Biochemist: The starting design is a 118-residue nanobody against an ArnR1-like winged helix-turn-helix domain-containing protein from a Candidatus Bathyarchaeota archaeon.

Target: MSRGVRRKTILPETAEVFYKGRWIKASEIVPERVPKTKIEEARNEIVRRVISEIQSSSESSLTRPELIKICEDVSKERGLKRRVNYRFLLERGILGRLKGTRRYFLTEKAKEIYPELFAS

Nanobody: QVQLVESGGGLVQAGGSLRLSCAASRSIDNFVYIGWYRQAPGKQRELVADIDFLGNPDYADSVKGRFTIARDNAKNTAYLQMNSLKPEDTAVYYCNADDFDYPGDGLWGQGTQVTVSS

Modelled complex:
Amino acid sequence: MSRGVRRKTILPETAEVFYKGRWIKASEIVPERVPKTKIEEARNEIVRRVISEIQSSSESSLTRPELIKICEDVSKERGLKRRVNYRFLLERGILGRLKGTRRYFLTEKAKEIYPELFAS
Amino acid sequence: QVQLVESGGGLVQAGGSLRLSCAASRSIDNFVYIGWYRQAPGKQRELVADIDFLGNPDYADSVKGRFTIARDNAKNTAYLQMNSLKPEDTAVYYCNADDFDYPGDGLWGQGTQVTVSS
């Protein structure tokens, strides 16, 4: 059998595996192994909502609780087992915190990364 | 429950130095920032310095160049080195942190007194 069977590296969520000295369900080992395409889709929707909320805000910015709420809503709507938080927005430079405040603003890098979200 | 435990305050002569520490009861990797506010009697609490999860510091203008903030993730601790202290730096200094997942008003230490005599 030289070819024709793709090996699966991910067990069904209900399968029991031996992990750290005990048997547990496979889903308990890999909470961060949500397929990357599902996570990236959620991140893209979070970006879209963050841009929309900031553009409609009288303060042109969001607070940390507002960012967390957006992330919670998107994660729940997409059925993710673990919430996607807003850390990636800061890591990718999409948002920046204004010095001396607890408010987060869009950066020019956000326009470079997501030009289609700003062309409307 | 995460706790922030502050240390390093005290009385010092003007021009002197102090080093504040803020130790967290768990990993600070998920802290968006960790830093200090201060409050002098009869005044509002003001930001002194913080350092974000990428290591970027932010300083109030009144302390820039004199104070240095750092974090040590291995020890779950932040440090505020305070040099060239002035009497106007006299205040209670409060450690403060927020994390990416906790929606509340953040975590606060108990406060430590810094008194700078002239």
């Amino acid at each position: 059998m030289s070819r024709g069977v793709r090996r699966k590296t991910i067990l069904p969520e209900t399968a029991e595996v031996f992990y750290k000295g005990r048997w547990i369900k496979a889903s308990e080992i890999v909470p961060e192994r949500v397929p990357k395409t599902k996570i990236e889709e959620a991140r893209n929707e979070i970006v879209r909502r963050v841009i929309s909320e900031i553009q409609s805000s009288s303060e042109s910015s969001l607070t940390r609780p507002e960012l967390i709420k957006i992330c919670e809503d998107v994660s729940k709507e997409r059925g993710l087992k673990r919430r996607v938080n807003y850390r990636f927005l800061l890591e990718r430079g999409i948002l920046g915190r204004l010095k001396g405040t607890r408010r987060y603003f869009l950066t020019e890098k956000a326009k470079e990364i997501y030009p289609e979200l700003f062309a409307s | 429950q995460v706790q922030l435990v502050e240390s390093g305050g005290g009385l010092v002569q003007a021009g002197g130095s102090l080093r504040l520490s803020c130790a967290a009861s768990r990993s600070i990797d998920n802290f968006v920032y960790i830093g200090w506010y201060r409050q002098a009697p009869g005044k509002q609490r003001e930001l002194v310095a913080d350092i974000d999860f990428l290591g970027n510091p932010d300083y109030a203008d009144s302390v820039k160049g004199r104070f240095t903030i750092a974090r040590d993730n291995a020890k779950n601790t932040a440090y505020l080195q305070m040099n060239s202290l002035k009497p106007e730096d006299t205040a209670v200094y409060y450690c403060n942190a927020d994390d990416f997942d906790y929606p509340g008003d953040g975590l606060w230490g108990q406060g430590t007194q810094v008194t700078v005599s002239s």

How does it sit?

Structural biologist: Every structure and outcome here is computed, and none comes from an assay. Numbering is sequential, without an antibody scheme. The nanobody covers a basic surface. In CDR3, its D98 forms salt bridges with target R64 and R102, while F100 rests on a target helix. CDR1, CDR2 and framework residues reach the target's R87, R97 and K99–R102 loop.

Biochemist: The opening round is Y33L, in CDR1, where the tyrosine lies against target R97. Does it strengthen predicted binding?

Structural biologist: Yes, it does, and it becomes the incumbent, the design to beat. Leucine touches both R97 and R102 of the target, probably fitting their aliphatic stems better.

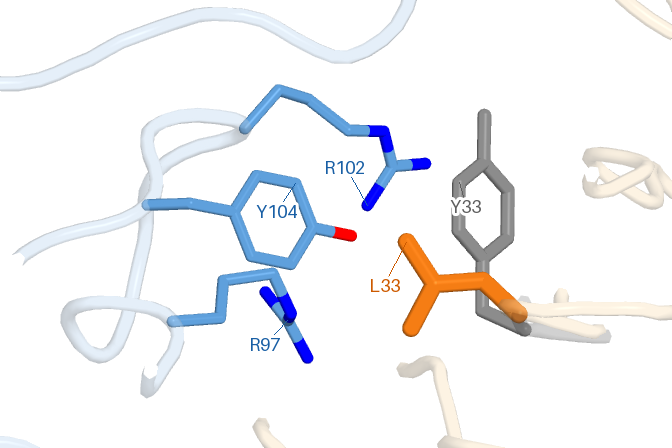
Y33L by target R97, R102 and Y104 (blue), with the old side chain (gray) overlaid on the pose of the new (orange). These views use one predicted model apiece and draw its polar contacts as dashes; only those that persist from model to model count as bonds in the text.

Biochemist: Binder F100 packs against target Y86, R87 and L90. Is F100D worth pursuing?

Structural biologist: No, it is predicted to bind far worse, and no reliable pose emerges. A small, charged side chain presumably cannot cover this hydrophobic patch.

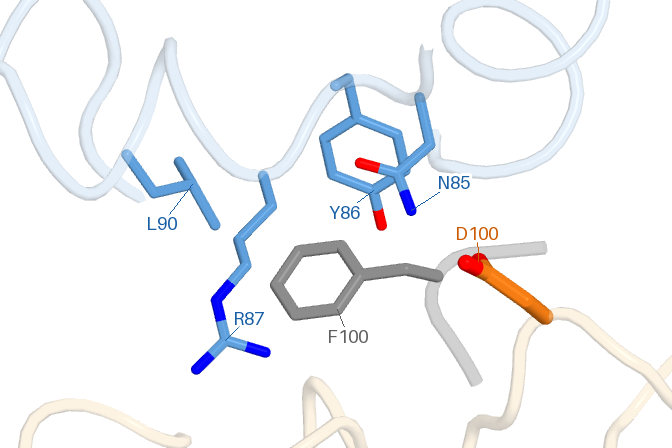
F100D laid onto the earlier pose, by target N85, Y86, R87 and L90.

Biochemist: N56, in CDR2, has no consistent target contact. In which direction does N56R push binding?

Structural biologist: Nowhere much, in the prediction. Arginine finds no lasting partner either, so the incumbent stays.

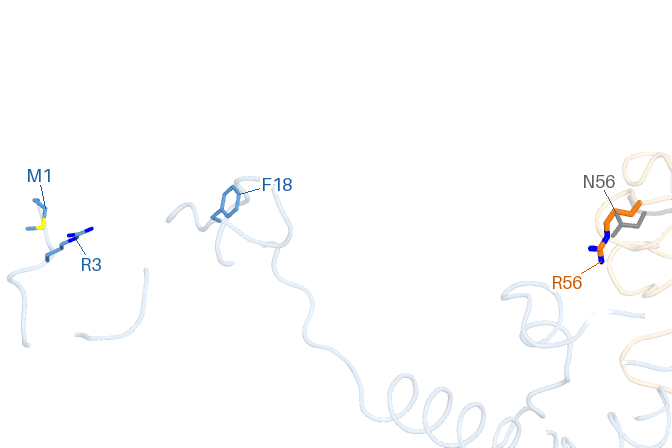
N56R, with target M1, R3 and F18.

Biochemist: D58, in CDR2, touches target K99 and hydrogen-bonds to the G100 backbone. The backbone of Y102, in CDR3, bonds to target R64. Does D58R+Y102V enhance affinity?

Structural biologist: No, predicted affinity is greatly diminished, with no trustworthy pose. Arginine beside target K99 may be repelled, but the two substitutions cannot be separated.

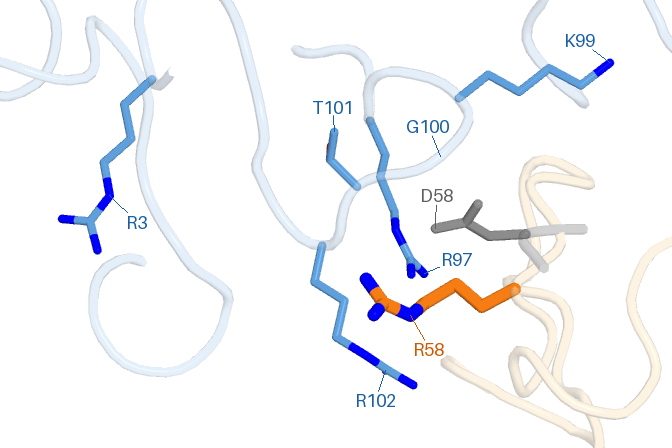
D58R, with target R97, K99, G100 and R102.

Biochemist: V32, in CDR1, only grazes target R64, Y86, L90 and Y104. Before I order V32D, does it hurt binding?

Structural biologist: No, it is predicted to help, and it joins Y33L in the incumbent. Aspartate packs on target Y86 and hydrogen-bonds to Y86 and Y104, while binder F100 gains contact with N85. The likely advantage is giving those tyrosines a polar partner.

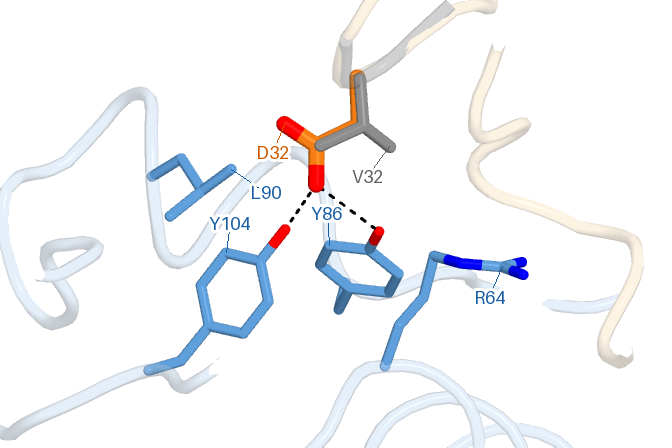
V32D among target R64, Y86, L90 and Y104.

Biochemist: Binder L33 sits against target R97 and R102. Would L33E be preferred?

Structural biologist: No, the incumbent is predicted to bind far better. Glutamate forms a salt bridge with R97 but loses the R102 contact. Compact hydrophobic packing seems to matter more here than complementary charge.

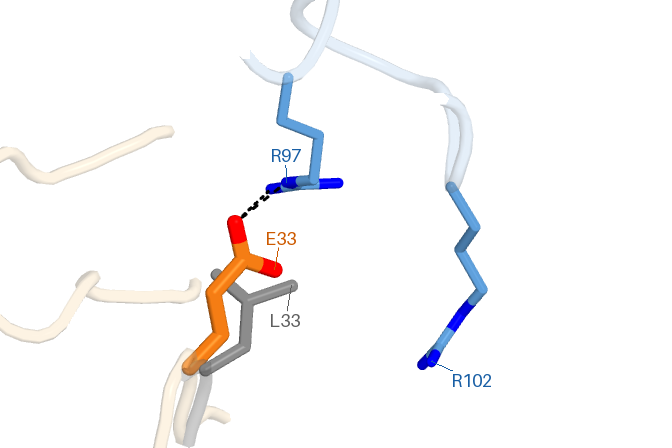
L33E beside target R97 and R102.

Biochemist: F53, in CDR2, covers target R87, L90 and E91, and G106, in CDR3, brushes R64. Does F53L+G106Y strengthen binding?

Structural biologist: No, modelled binding gets weaker. L53 keeps the same partners and Y106 reaches target R102, but binder D98 loses its salt bridge to R64. That loss or the missing phenyl ring could be responsible.

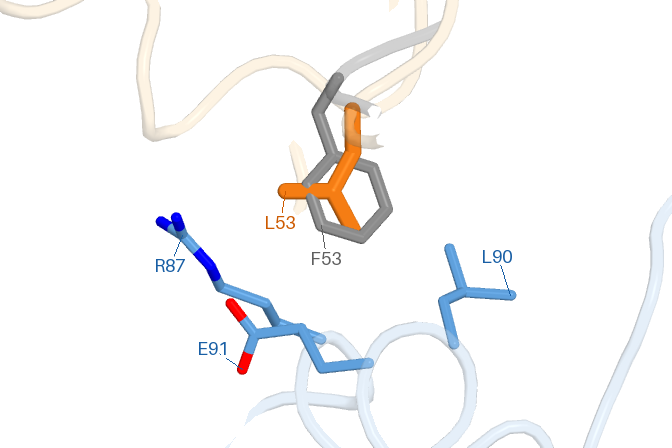
F53L against target R87, L90 and E91.

Biochemist: Back to binder D58, on target K99 and G100, and Y102, whose backbone holds target R64. Is D58Y+Y102G worth pursuing?

Structural biologist: Yes, it is predicted to bind better, and both substitutions enter the incumbent. Y58 lies on target K99 and G100, and the G102 backbone bonds to target R83. Binder N30 gains a hydrogen bond to R87, the F100 backbone bonds to R83, and L47 packs on G100. The binder gives up salt bridges from D50 to R97 and D101 to R83, plus P103's packing on I68. The ring may cover the target loop while glycine lets CDR3 resettle, but neither earns the credit alone.

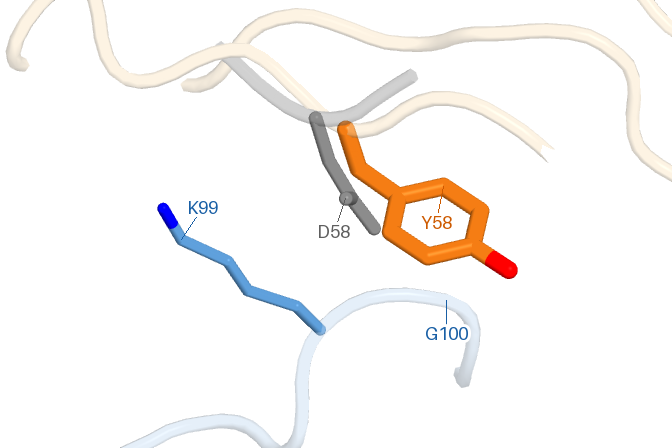
D58Y over target K99 and G100.

Biochemist: With binder Y58 on target K99 and G100, which way does Y58L push binding?

Structural biologist: Downward, in the model. Leucine touches the same residues, but binder L47 slips off target G100. A broad ring probably seats this loop better.

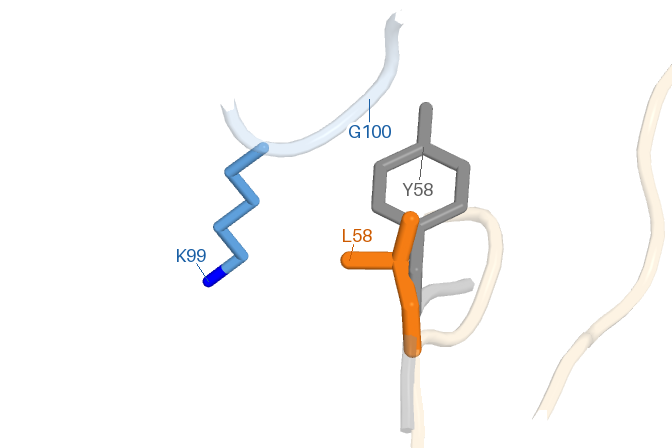
Y58L by target K99 and G100.

Biochemist: Binder G106 scarcely touches target R64. Does G106F enhance affinity over the incumbent?

Structural biologist: No, computed affinity is comparable. The ring packs on target R102, but binder D50 loses its salt bridge to R102 and G104 its backbone bond to R64. The gain and losses may cancel.

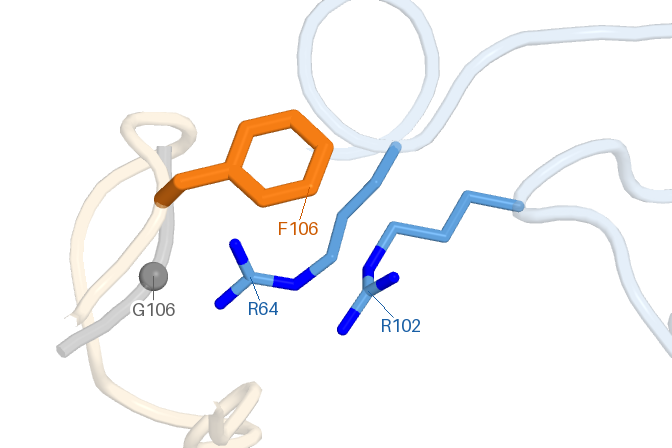
G106F near target R64 and R102.

Biochemist: Binder F100 now packs on target N85, Y86, R87 and L90, and its backbone bonds to R83. Would ordering F100L cost us binding?

Structural biologist: Yes, predicted binding suffers badly. Leucine keeps its other contacts but misses L90, and binder N30 lets go of R87. Hydrophobicity without the ring's reach appears insufficient.

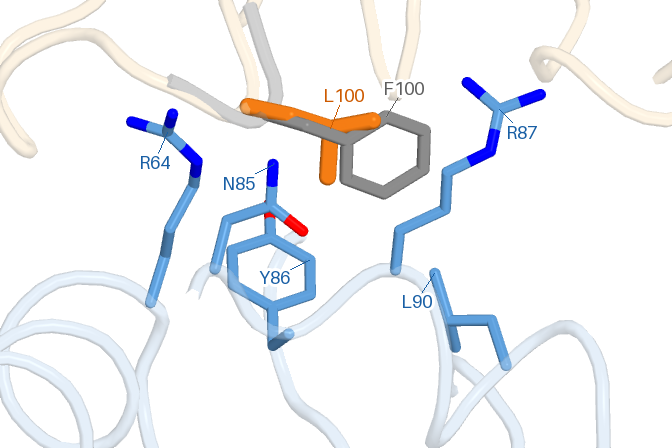
F100L among target N85, Y86, R87 and L90.

Biochemist: For that same phenylalanine, spanning target N85 to L90, would F100Y be preferred?

Structural biologist: No, neither is predicted to bind better, so phenylalanine stays. Tyrosine keeps all its contacts, including L90, though binder F53 loses target E91. The aromatic ring is likely what matters.

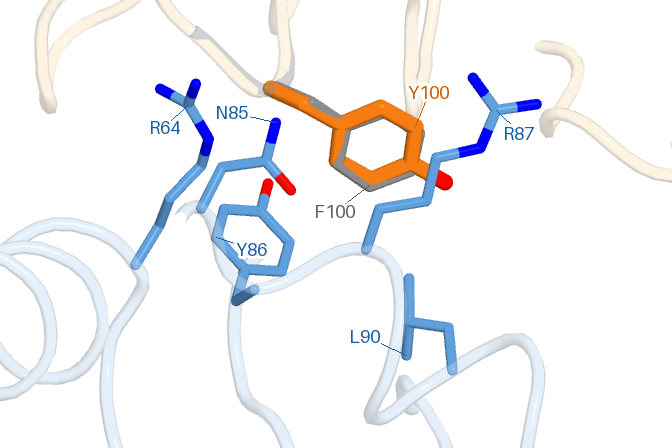
F100Y among target N85, Y86, R87 and L90.

Biochemist: Does Y58K, replacing the ring on target K99 and G100, strengthen binding?

Structural biologist: No, predicted binding weakens. Lysine hardly reaches either residue and binder L47 loses G100, although D32 gains a salt bridge to target R97. Poorer packing and like charge near K99 are plausible causes.

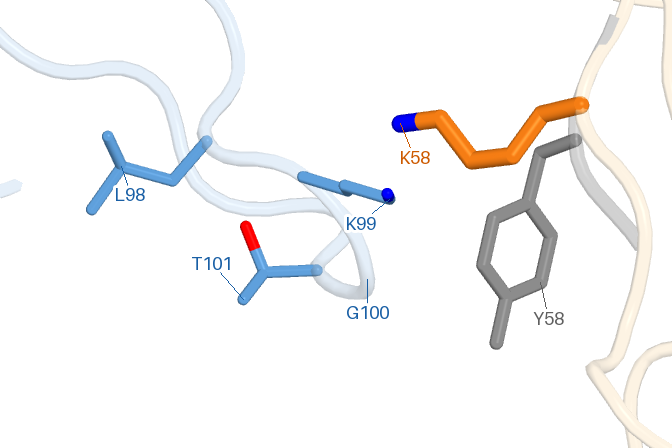
Y58K by target K99 and G100.

Biochemist: In CDR3, D101 hydrogen-bonds to target N85 and, through its backbone, R83. The P103 backbone bonds to R64. Is D101Y+P103D worth pursuing?

Structural biologist: No, it is expected to bind far worse. Y101 keeps those bonds and adds packing, and D103 forms a salt bridge with R83. But binder residues 103 and 104 lose their backbone bonds to R64, and N30 loses R87. CDR3 may be distorted, by either substitution or both.

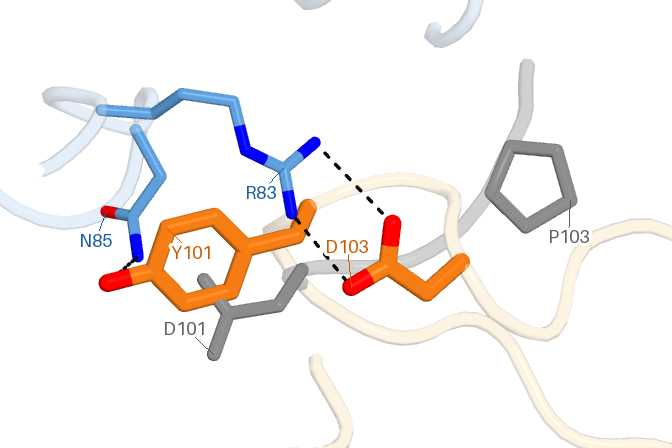
D101Y+P103D beside target R83 and N85.

Biochemist: And P103N alone, at the proline whose backbone holds target R64? Which way does binding move?

Structural biologist: Downward, by prediction. Asparagine makes no stable contact, the binder's F100 and G102 backbones release R83, and N30 releases R87. Binder D50 gains a salt bridge to R97, D105 one to R64, and D101 packs on N85, without compensating. Proline probably holds the loop in shape.

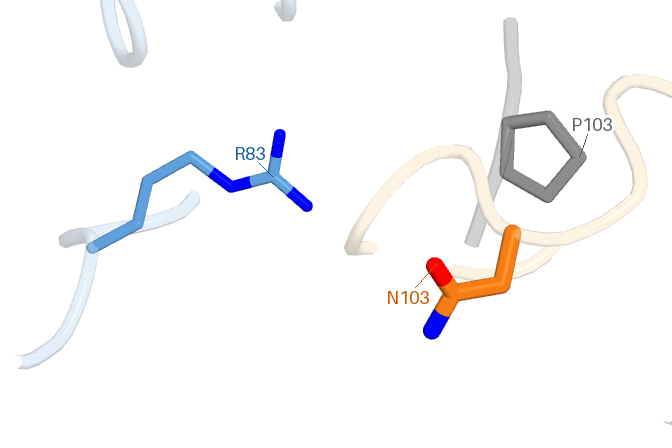
P103N near target R83.

Biochemist: Binder D32 hydrogen-bonds to target Y86 and Y104, and F53 rests on L90 and E91. Does D32H+F53W enhance affinity?

Structural biologist: No, predicted affinity is comparable, and the incumbent stands. Histidine keeps both bonds and adds packing on L90 and Y104. Tryptophan touches only L90, and binder D29 loses its backbone bond to R87. Position 32 may need hydrogen bonding more than charge, though opposing effects could be hidden in the pair.

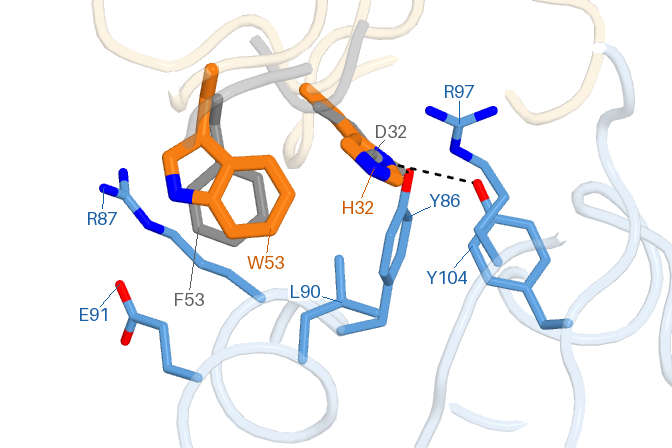
D32H+F53W, with target Y86, L90, E91 and Y104.

Biochemist: Binder N56 now just skims target K99. Before I order N56G, does it hurt binding?

Structural biologist: No, it is essentially neutral in the model and is not kept. The glycine backbone bonds to K99, but this position seems peripheral.

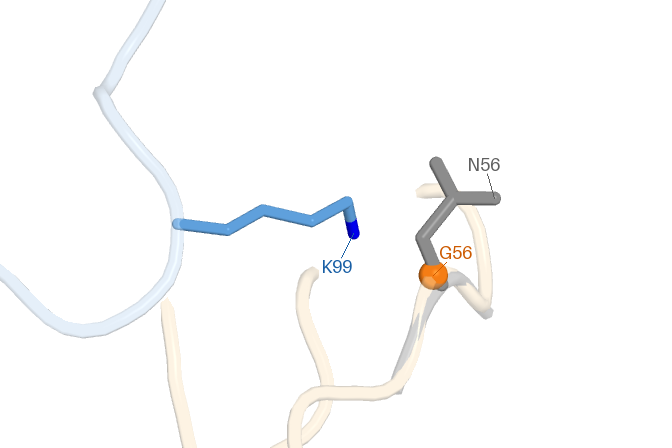
N56G beside target K99.

Biochemist: G104, in CDR3, bonds to target R64 through its backbone. Would G104T be preferred?

Structural biologist: No, neither is predicted to bind better. Threonine keeps that bond and touches target P65, while binder D101 packs on N85. The contacts do not explain why this brings no gain.

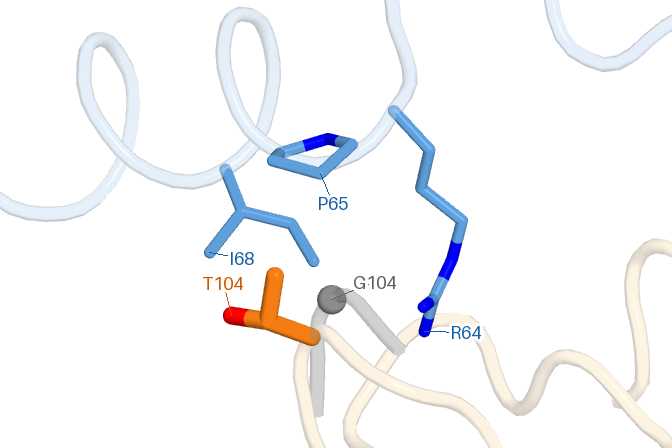
G104T by target R64, P65 and I68.

Biochemist: Which design is best overall?

Structural biologist: V32D+Y33L+D58Y+Y102G, which has a confidently modelled interface and is predicted to bind far better than the start.

Final nanobody: QVQLVESGGGLVQAGGSLRLSCAASRSIDNFDLIGWYRQAPGKQRELVADIDFLGNPYYADSVKGRFTIARDNAKNTAYLQMNSLKPEDTAVYYCNADDFDGPGDGLWGQGTQVTVSS

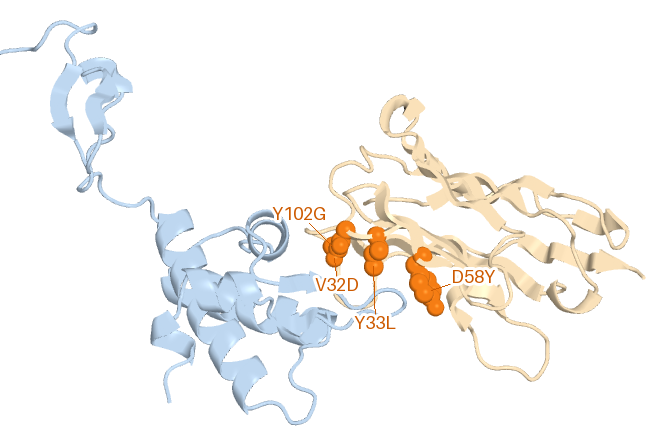
The final complex, with the target pale blue, the binder pale orange and the substituted side chains as orange spheres.

Biochemist: So what does this target want from a binder?

Structural biologist: The predictions favor an aromatic ring at binder position 100, phenylalanine or tyrosine, reaching across target Y86, R87 and L90. They favor tyrosine at 58 on the K99–G100 loop, leucine at 33 against R97 and R102, and a hydrogen-bonding residue at 32 for Y86 and Y104. CDR3 does best with P103 retained and its backbone bonded to R64 and R83. G102 belongs to that arrangement, though it is never tested alone. Binder D50 and D98 supply the salt bridges, but their importance is not tested directly.

The predictions argue against aspartate or leucine at 100, glutamate at 33, leucine or a positive charge at 58, and replacing P103. The substitutions tried at 56, 104 and 106 offer no gain. Basic as this surface is, an extra salt bridge does not appear to repay lost packing or lost backbone bonds.